Designing a minibinder against a carboxypeptidase regulatory-like domain

The binder covers a patch of strands and loops on a carboxypeptidase regulatory-like domain-containing protein from an Acidobacteriota bacterium. This surface mixes nonpolar side chains with polar and charged ones, and the 63-residue binder meets it mainly through its second helix.

Target sequence: MVAGQPPATMLFQGMKTLRFFLLAFSLTTSFAQTKPEVTISPAKVQHSGHVDLRGTGFTPKANVYSHLRRPDGTEFPVLSMMTNDRGEFTHDIDTLILSAGTYEVWVVDESAKTSSNVALFEVTLEQQ

Starting binder: MSRKERLLELARRINREADFVARELPDGAILFLDRRSGKRLKVEASFSDEEAEYLLRNFFGPQ

Predicted complex (target, then binder):
């Protein structure tokens, strides 16, 4: 019999180790900063295309407000969107009526009083 | 053709299957109600045709 090994506690070892690892995980930081983020895909699109605006880190089950700034610095009217249970959304932006240039998008979480990063996309004229 | 009629026609071009009602308000705004989702869109009388189209495409367009 091999000496120097711990007792044969394989059943005890497997169950005990897994349970205690899970118990050590607890998080208590209810004040962790929410970082609402948006992304645009694709970042370059032809006229009559589509871009997907995706958001994370927003207040769950809440209205959030999308701002779109034109190349000339003026804004379109604000759009309202609803976040899911995880504080996320997706939204399709149709570029049909958008003139060529670089656009800026950000989304405001009014209940949290925060704004996302600014995401950029470019609308190009098709020359083909 | 009235502004309401133009916007209704545009909404139908954007989404032929949309199930909505539209009402002109006393101040000249047009209120759209999507009956499937219950979502509302108000197109203010002061919005340009471009701005109205932007709102309608984002409200009725593919999701």
């Amino acid at each position: 019999m091999v000496a120097g090994q711990p007792p044969a506690t394989m059943l005890f070892q497997g169950m005990k180790t897994l349970r205690f690892f899970l118990l050590a995980f607890s998080l208590t930081t209810s004040f962790a900063q929410t970082k609402p983020e948006v992304t645009i895909s694709p970042a370059k699109v032809q006229h009559s295309g589509h871009v997907d605006l995706r958001g994370t880190g927003f207040t769950p089950k809440a209205n959030v407000y999308s701002h779109l700034r034109r190349p000339d610095g003026t804004e379109f009217p604000v759009l309202s969107m609803m976040t899911n249970d995880r504080g996320e959304f997706t939204h399709d932006i149709d570029t049909l009526i958008l003139s060529a240039g670089t656009y800026e998008v950000w989304v405001v979480d009014e209940s949290a009083k925060t704004s996302s990063n600014v995401a950029l996309f470019e609308v190009t004229l098709e020359q083909q | 053709m009235s502004r309401k009629e133009r916007l209704l026609e545009l909404a139908r071009r954007i989404n032929r299957e949309a199930d909505f009602v539209a009402r002109e308000l006393p101040d000249g705004a047009i209120l759209f109600l999507d009956r499937r989702s219950g979502k509302r869109l108000k197109v203010e009388a002061s919005f340009s045709d471009e701005e109205a189209e932007y709102l309608l495409r984002n409200f009725f367009g593919p999701q």

All structures and binding outcomes here come from prediction, and none has been measured. Each variant is made from the current lead, initially the starting binder, and compared with it. Mutations are always in the binder.

1. Q: Binder R57, on the second helix, forms a salt bridge with target D94. What does R57A do? A: It is predicted to be very harmful, and the variant has no reliable placement on the target. Alanine has neither the charge nor the reach to pair with aspartate, which suggests that the bridge helps anchor the helix.

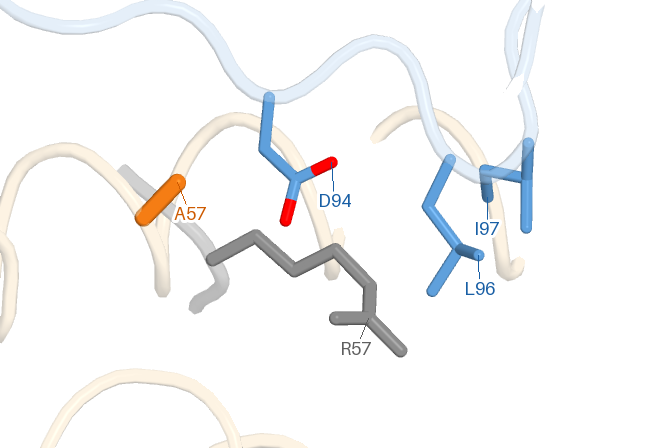
R57A beside target D94, L96 and I97, with the old side chain in gray, the new one in orange and target residues in blue. In every panel, a dashed line is a polar contact in that particular model; some don't hold up in repeat predictions, and the text doesn't count them.

2. Q: On the same helix, Y54 rests against target L68, F76 and L79. How does Y54Q fare? A: The prediction is strongly harmful, with no dependable binding arrangement. Polar, flexible glutamine is probably a poor substitute for a broad aromatic ring among these nonpolar side chains.

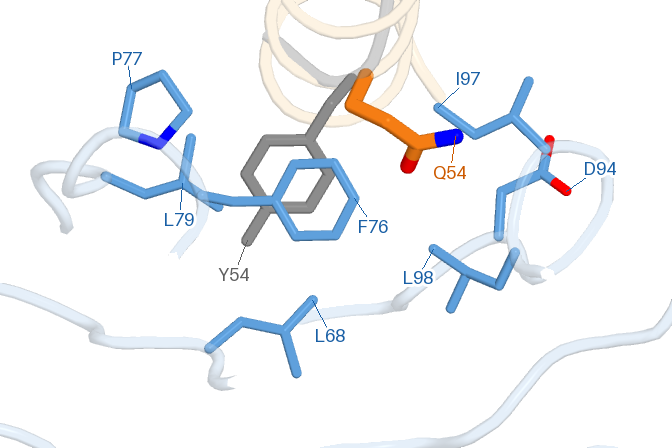
Y54Q laid onto the earlier design's pose, near target L68, F76 and L79.

3. Q: What if R57W puts a large aromatic ring in place of the arginine that pairs with target D94? A: This is predicted to be severely harmful, leaving the binder's position uncertain. Since alanine and tryptophan both lack the charge, the site seems to need a partner for D94 more than it needs bulk.

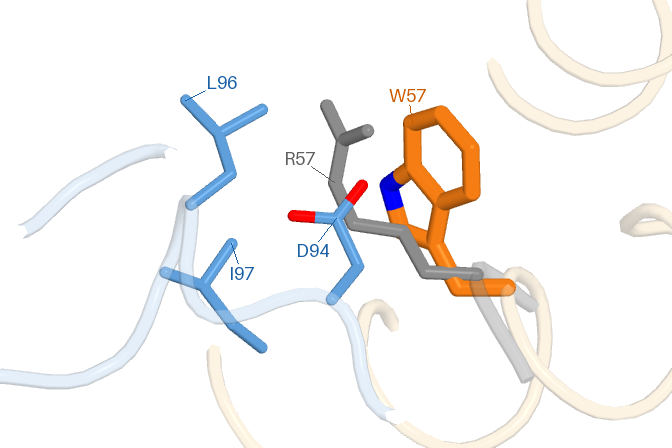
R57W with target D94, L96 and I97.

4. Q: Binder E51, also on the second helix, makes a salt bridge with target R70 and lies against P77. What follows from E51R? A: The charge reversal is predicted to be highly harmful, and no convincing complex emerges. Two arginines would now face each other, likely turning attraction into repulsion.

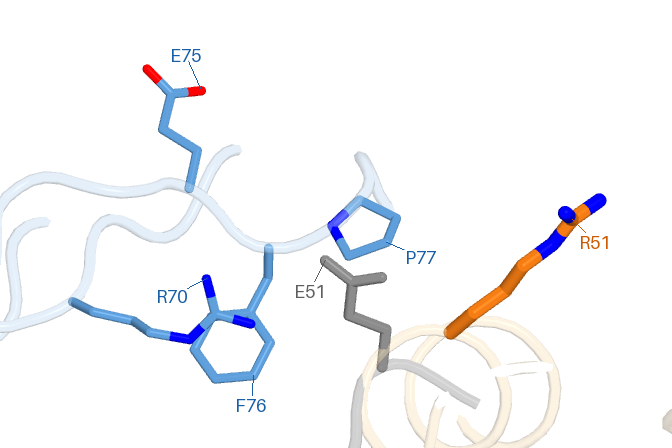
E51R with target R70, E75, F76 and P77.

5. Q: Can E51V, which brings a small nonpolar side chain, replace the glutamate touching target R70 and P77? A: It is predicted to be very harmful, again without a trustworthy placement. Valine might suit a proline neighbor, but it cannot pair with R70. Losing that attraction appears costly even without added repulsion.

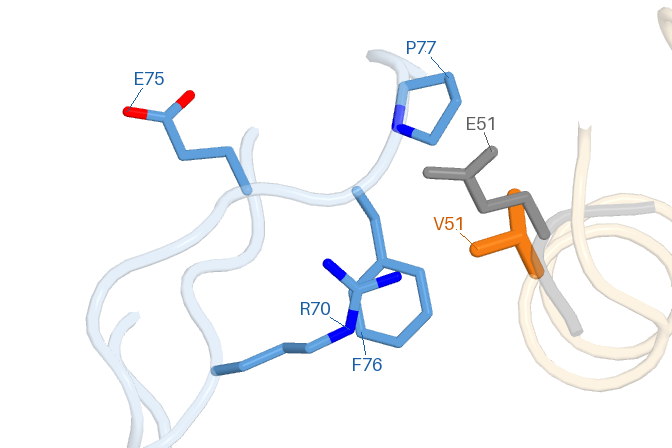
E51V with target R70, E75, F76 and P77.

6. Q: F59, late in the second helix, has no consistent contact with the target. What is the effect of F59R? A: The mutation is predicted to be helpful and joins the current lead. Arginine lies against target L79 and hydrogen bonds to S80, including its backbone. Binder N58 gains a hydrogen bond to the target D94 backbone, while binder Y54 and N58 lose contact with L79. The benefit may come from the new polar contacts, the small rearrangement, or both.

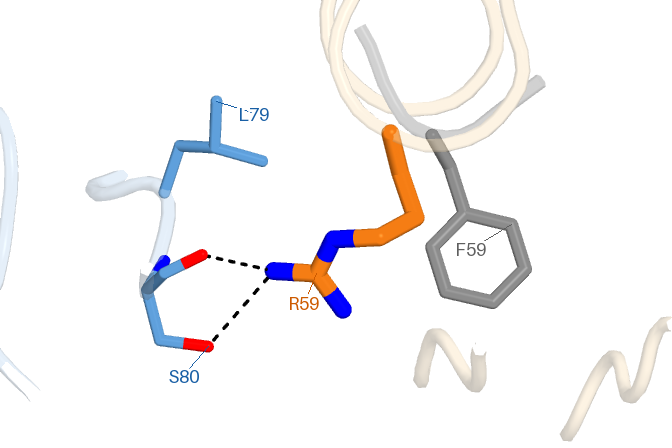
F59R with target L79 and S80.

7. Q: E51D shortens the acid that meets target R70 and P77 by one carbon. Does that matter? A: The shorter acid is predicted to be helpful, so the current lead now carries E51D/F59R. Aspartate keeps both the salt bridge and the proline contact, so the contacts alone do not explain the gain. A less flexible side chain may hold the necessary charge in place more easily.

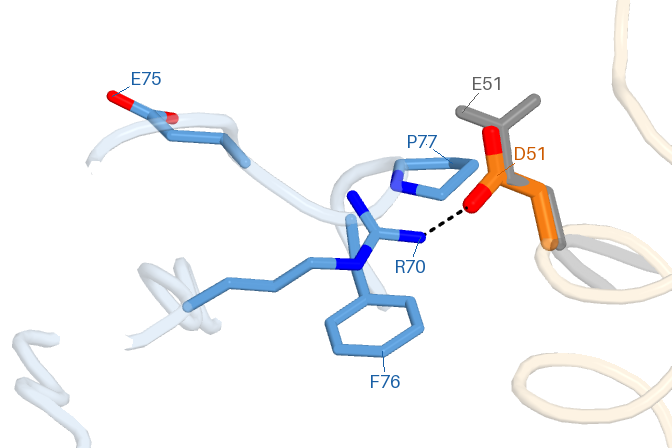
E51D with target R70, E75, F76 and P77.

8. Q: Binder R59 touches target L79 and hydrogen bonds to S80. What happens with R59T? A: Threonine is predicted to be harmless but no improvement, and R59 stays. T59 only grazes L79, and binder N58 loses its bond to the target D94 backbone. Meanwhile, binder Q63 gains hydrogen bonds to target H91 and the D92 backbone. These may compensate, so the S80 bonds do not look indispensable.

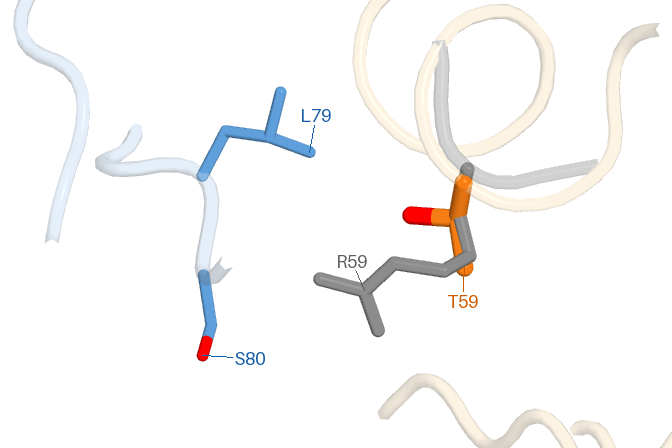
R59T with target L79 and S80.

9. Q: F47, in the binder loop before the second helix, leans on target P77. What does the extra hydroxyl of F47Y do? A: The prediction is essentially unchanged, making this harmless, and the current lead keeps F47. Tyrosine meets P77 as phenylalanine does, and its hydroxyl apparently finds no partner on the target.

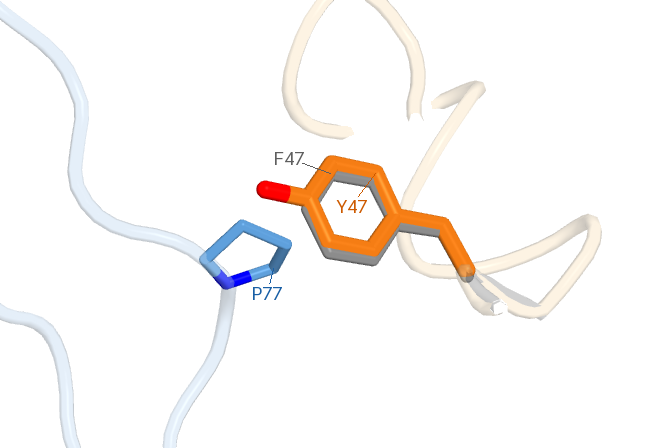
F47Y with target P77.

10. Q: In the current lead, Y54 contacts target L68 and F76. How does removing its hydroxyl with Y54F turn out? A: It is predicted to be harmful. The ring still meets both residues, but binder N58 loses its hydrogen bond to the target D94 backbone. The hydroxyl may help seat the helix, although it has no identified bond of its own and the cause remains unclear.

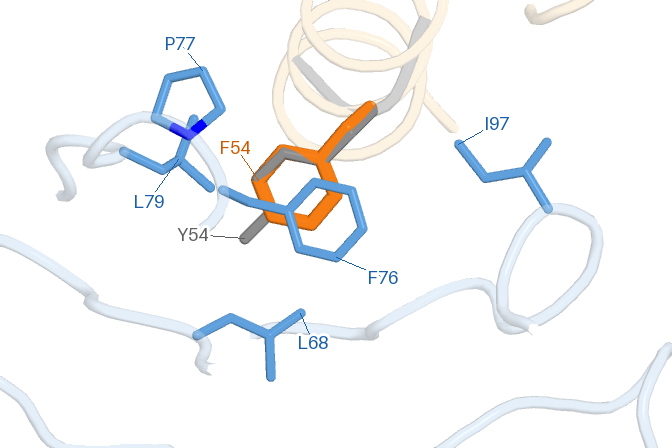
Y54F with target L68, F76, P77, L79 and I97.

11. Q: E50, early in the second helix, forms a salt bridge with target R70 and touches F76. What comes of E50Q? A: Swapping the acid for an amide is predicted to be harmful. Glutamine keeps the F76 contact and hydrogen bonds to R70, but the salt bridge is gone. With shape nearly preserved, the missing charge is the likely cause.

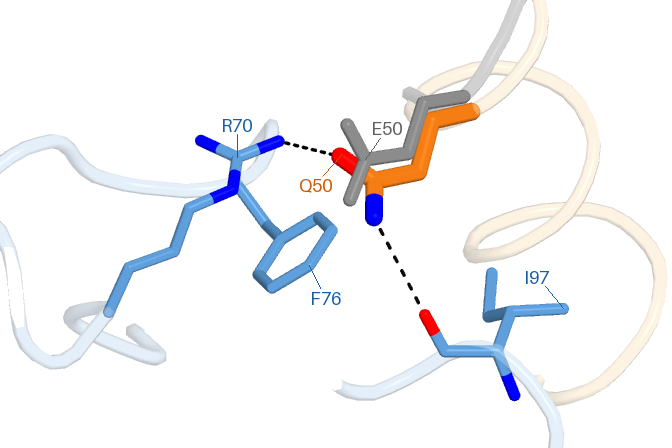
E50Q with target R70, F76 and I97.

12. Q: N58, on the second helix, touches target L79 and H91 and hydrogen bonds to H91 and the D94 backbone. How does N58K compare? A: Lysine is predicted to be very harmful, and the binder has no well-defined position. An amide can both donate and accept hydrogen bonds, whereas lysine's charged tip only donates, so it probably cannot satisfy the same partners.

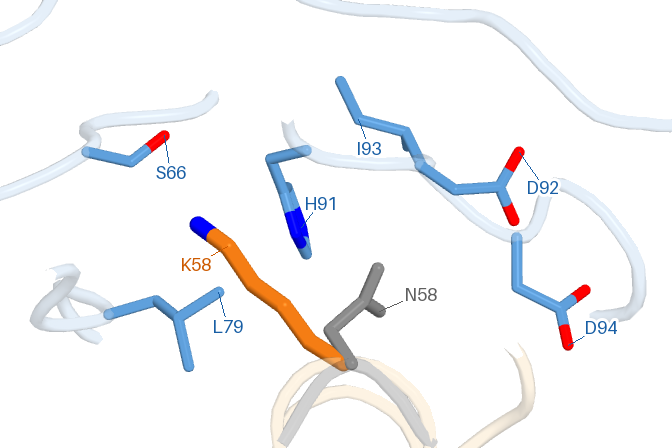
N58K laid onto the earlier design's pose, near target L79, H91 and D94.

13. Q: What does R59E do to the binder position that reaches target L79 and S80? A: An acid here is predicted to be harmful. Glutamate only brushes those residues and loses the hydrogen bonds. Because threonine gives up the same bonds without penalty, the difference may lie in the negative charge, or in the absence of the compensating contacts from binder Q63.

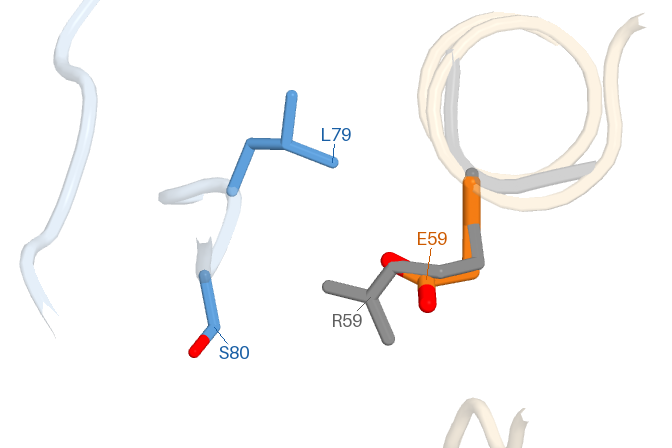
R59E with target L79 and S80.

14. Q: Y54M offers a flexible, nonpolar chain in place of the ring against target L68 and F76. What is the result? A: The predicted effect is severely harmful, with no credible docked arrangement. Nonpolar character alone seems insufficient. Methionine and glutamine both cost far more than phenylalanine, which points to a need for a flat aromatic ring.

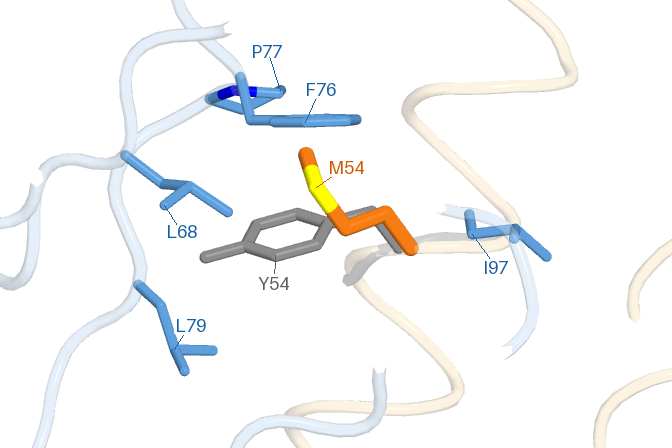
Y54M laid onto the earlier design's pose, near target L68, F76 and L79.

15. Q: N58Q lengthens the amide that touches target L79 and bonds to H91 and the D94 backbone. What does the extra carbon do? A: It is predicted to be helpful, and the current lead becomes E51D/N58Q/F59R. Glutamine retains both hydrogen bonds and the L79 contact, though it no longer lies closely against H91. Binder R57 now also presses against target D94. The longer reach may let the helix settle better while keeping the amide chemistry that lysine lacks.

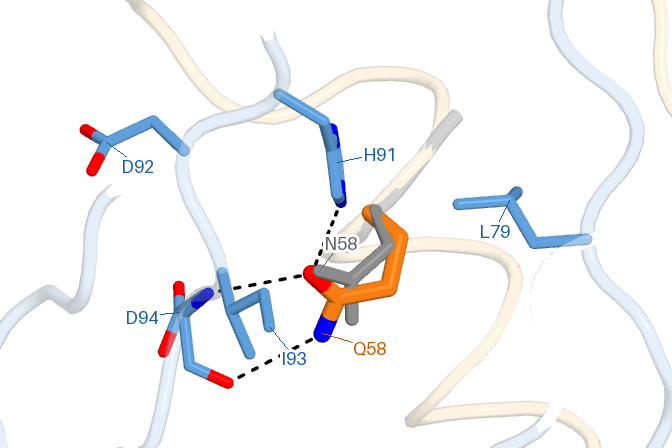
N58Q with target L79, H91, D92, I93 and D94.

16. Q: How does F47D, which trades the loop ring resting on target P77 for a small acid, turn out? A: It is predicted to be harmless, with no gain, so F47 remains. Aspartate scarcely reaches P77. Together with the tyrosine result, this suggests that the contact contributes little.

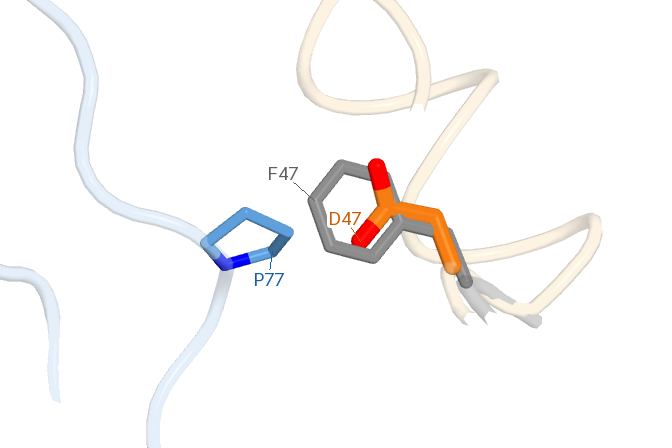
F47D with target P77.

17. Q: Q63, the binder's final residue, makes no lasting target contact in the current lead. What does Q63E change? A: The prediction hardly moves, so the mutation is harmless and is not carried forward. Glutamate also makes no lasting contact, probably leaving its charge in the solvent.

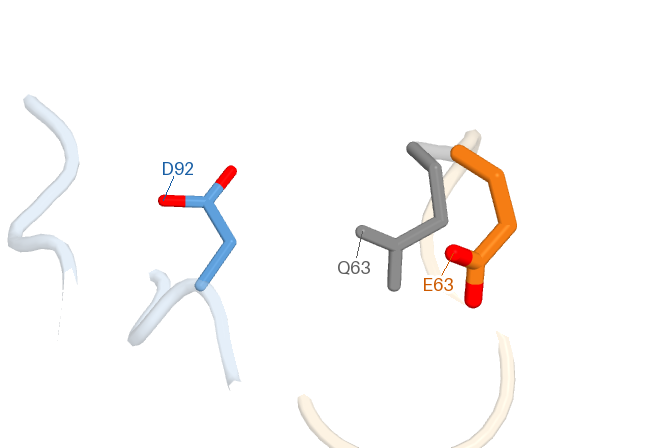
Q63E with target D92.

The best design overall carries E51D/N58Q/F59R. It is predicted to bind far better than the starting binder, and its modelled interface is confident.

Final binder: MSRKERLLELARRINREADFVARELPDGAILFLDRRSGKRLKVEASFSDEDAEYLLRQRFGPQ

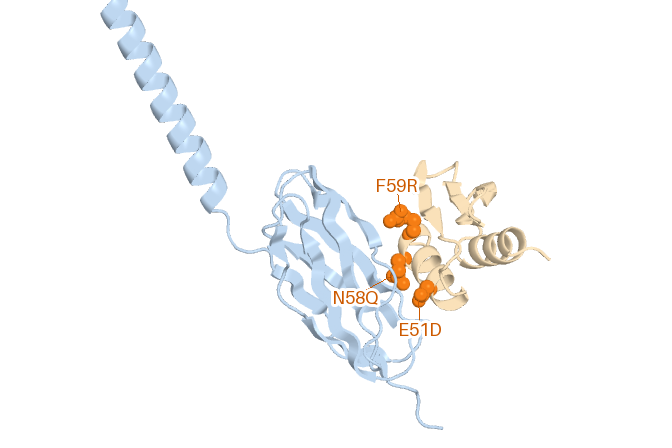
The whole final complex, with the target in pale blue, the binder in pale orange and side chains that differ from the start as orange spheres.

For this target, the predictions favor a helix with charged residues on either side of an aromatic center. Target R70 is best met by acids at binder positions 50 and 51, with aspartate preferred at 51. Target D94 calls for arginine at binder 57, which also contacts target L96. Between them, binder 54 needs a ring against target L68 and F76, preferably tyrosine. Binder 58 favors an amide, especially glutamine, for bonding to target H91 and the D94 backbone.

There is more freedom at the edges. Arginine at binder 59 reaches target S80, although threonine does about as well with asparagine at 58, and positions 47 and 63 tolerate the substitutions tried. Binder E53 and L55 touch target I97 and P77 respectively, but their preferences are untested. The predictions argue against removing the charge at 50, 51 or 57, losing the ring at 54, and placing lysine at 58 or glutamate at 59.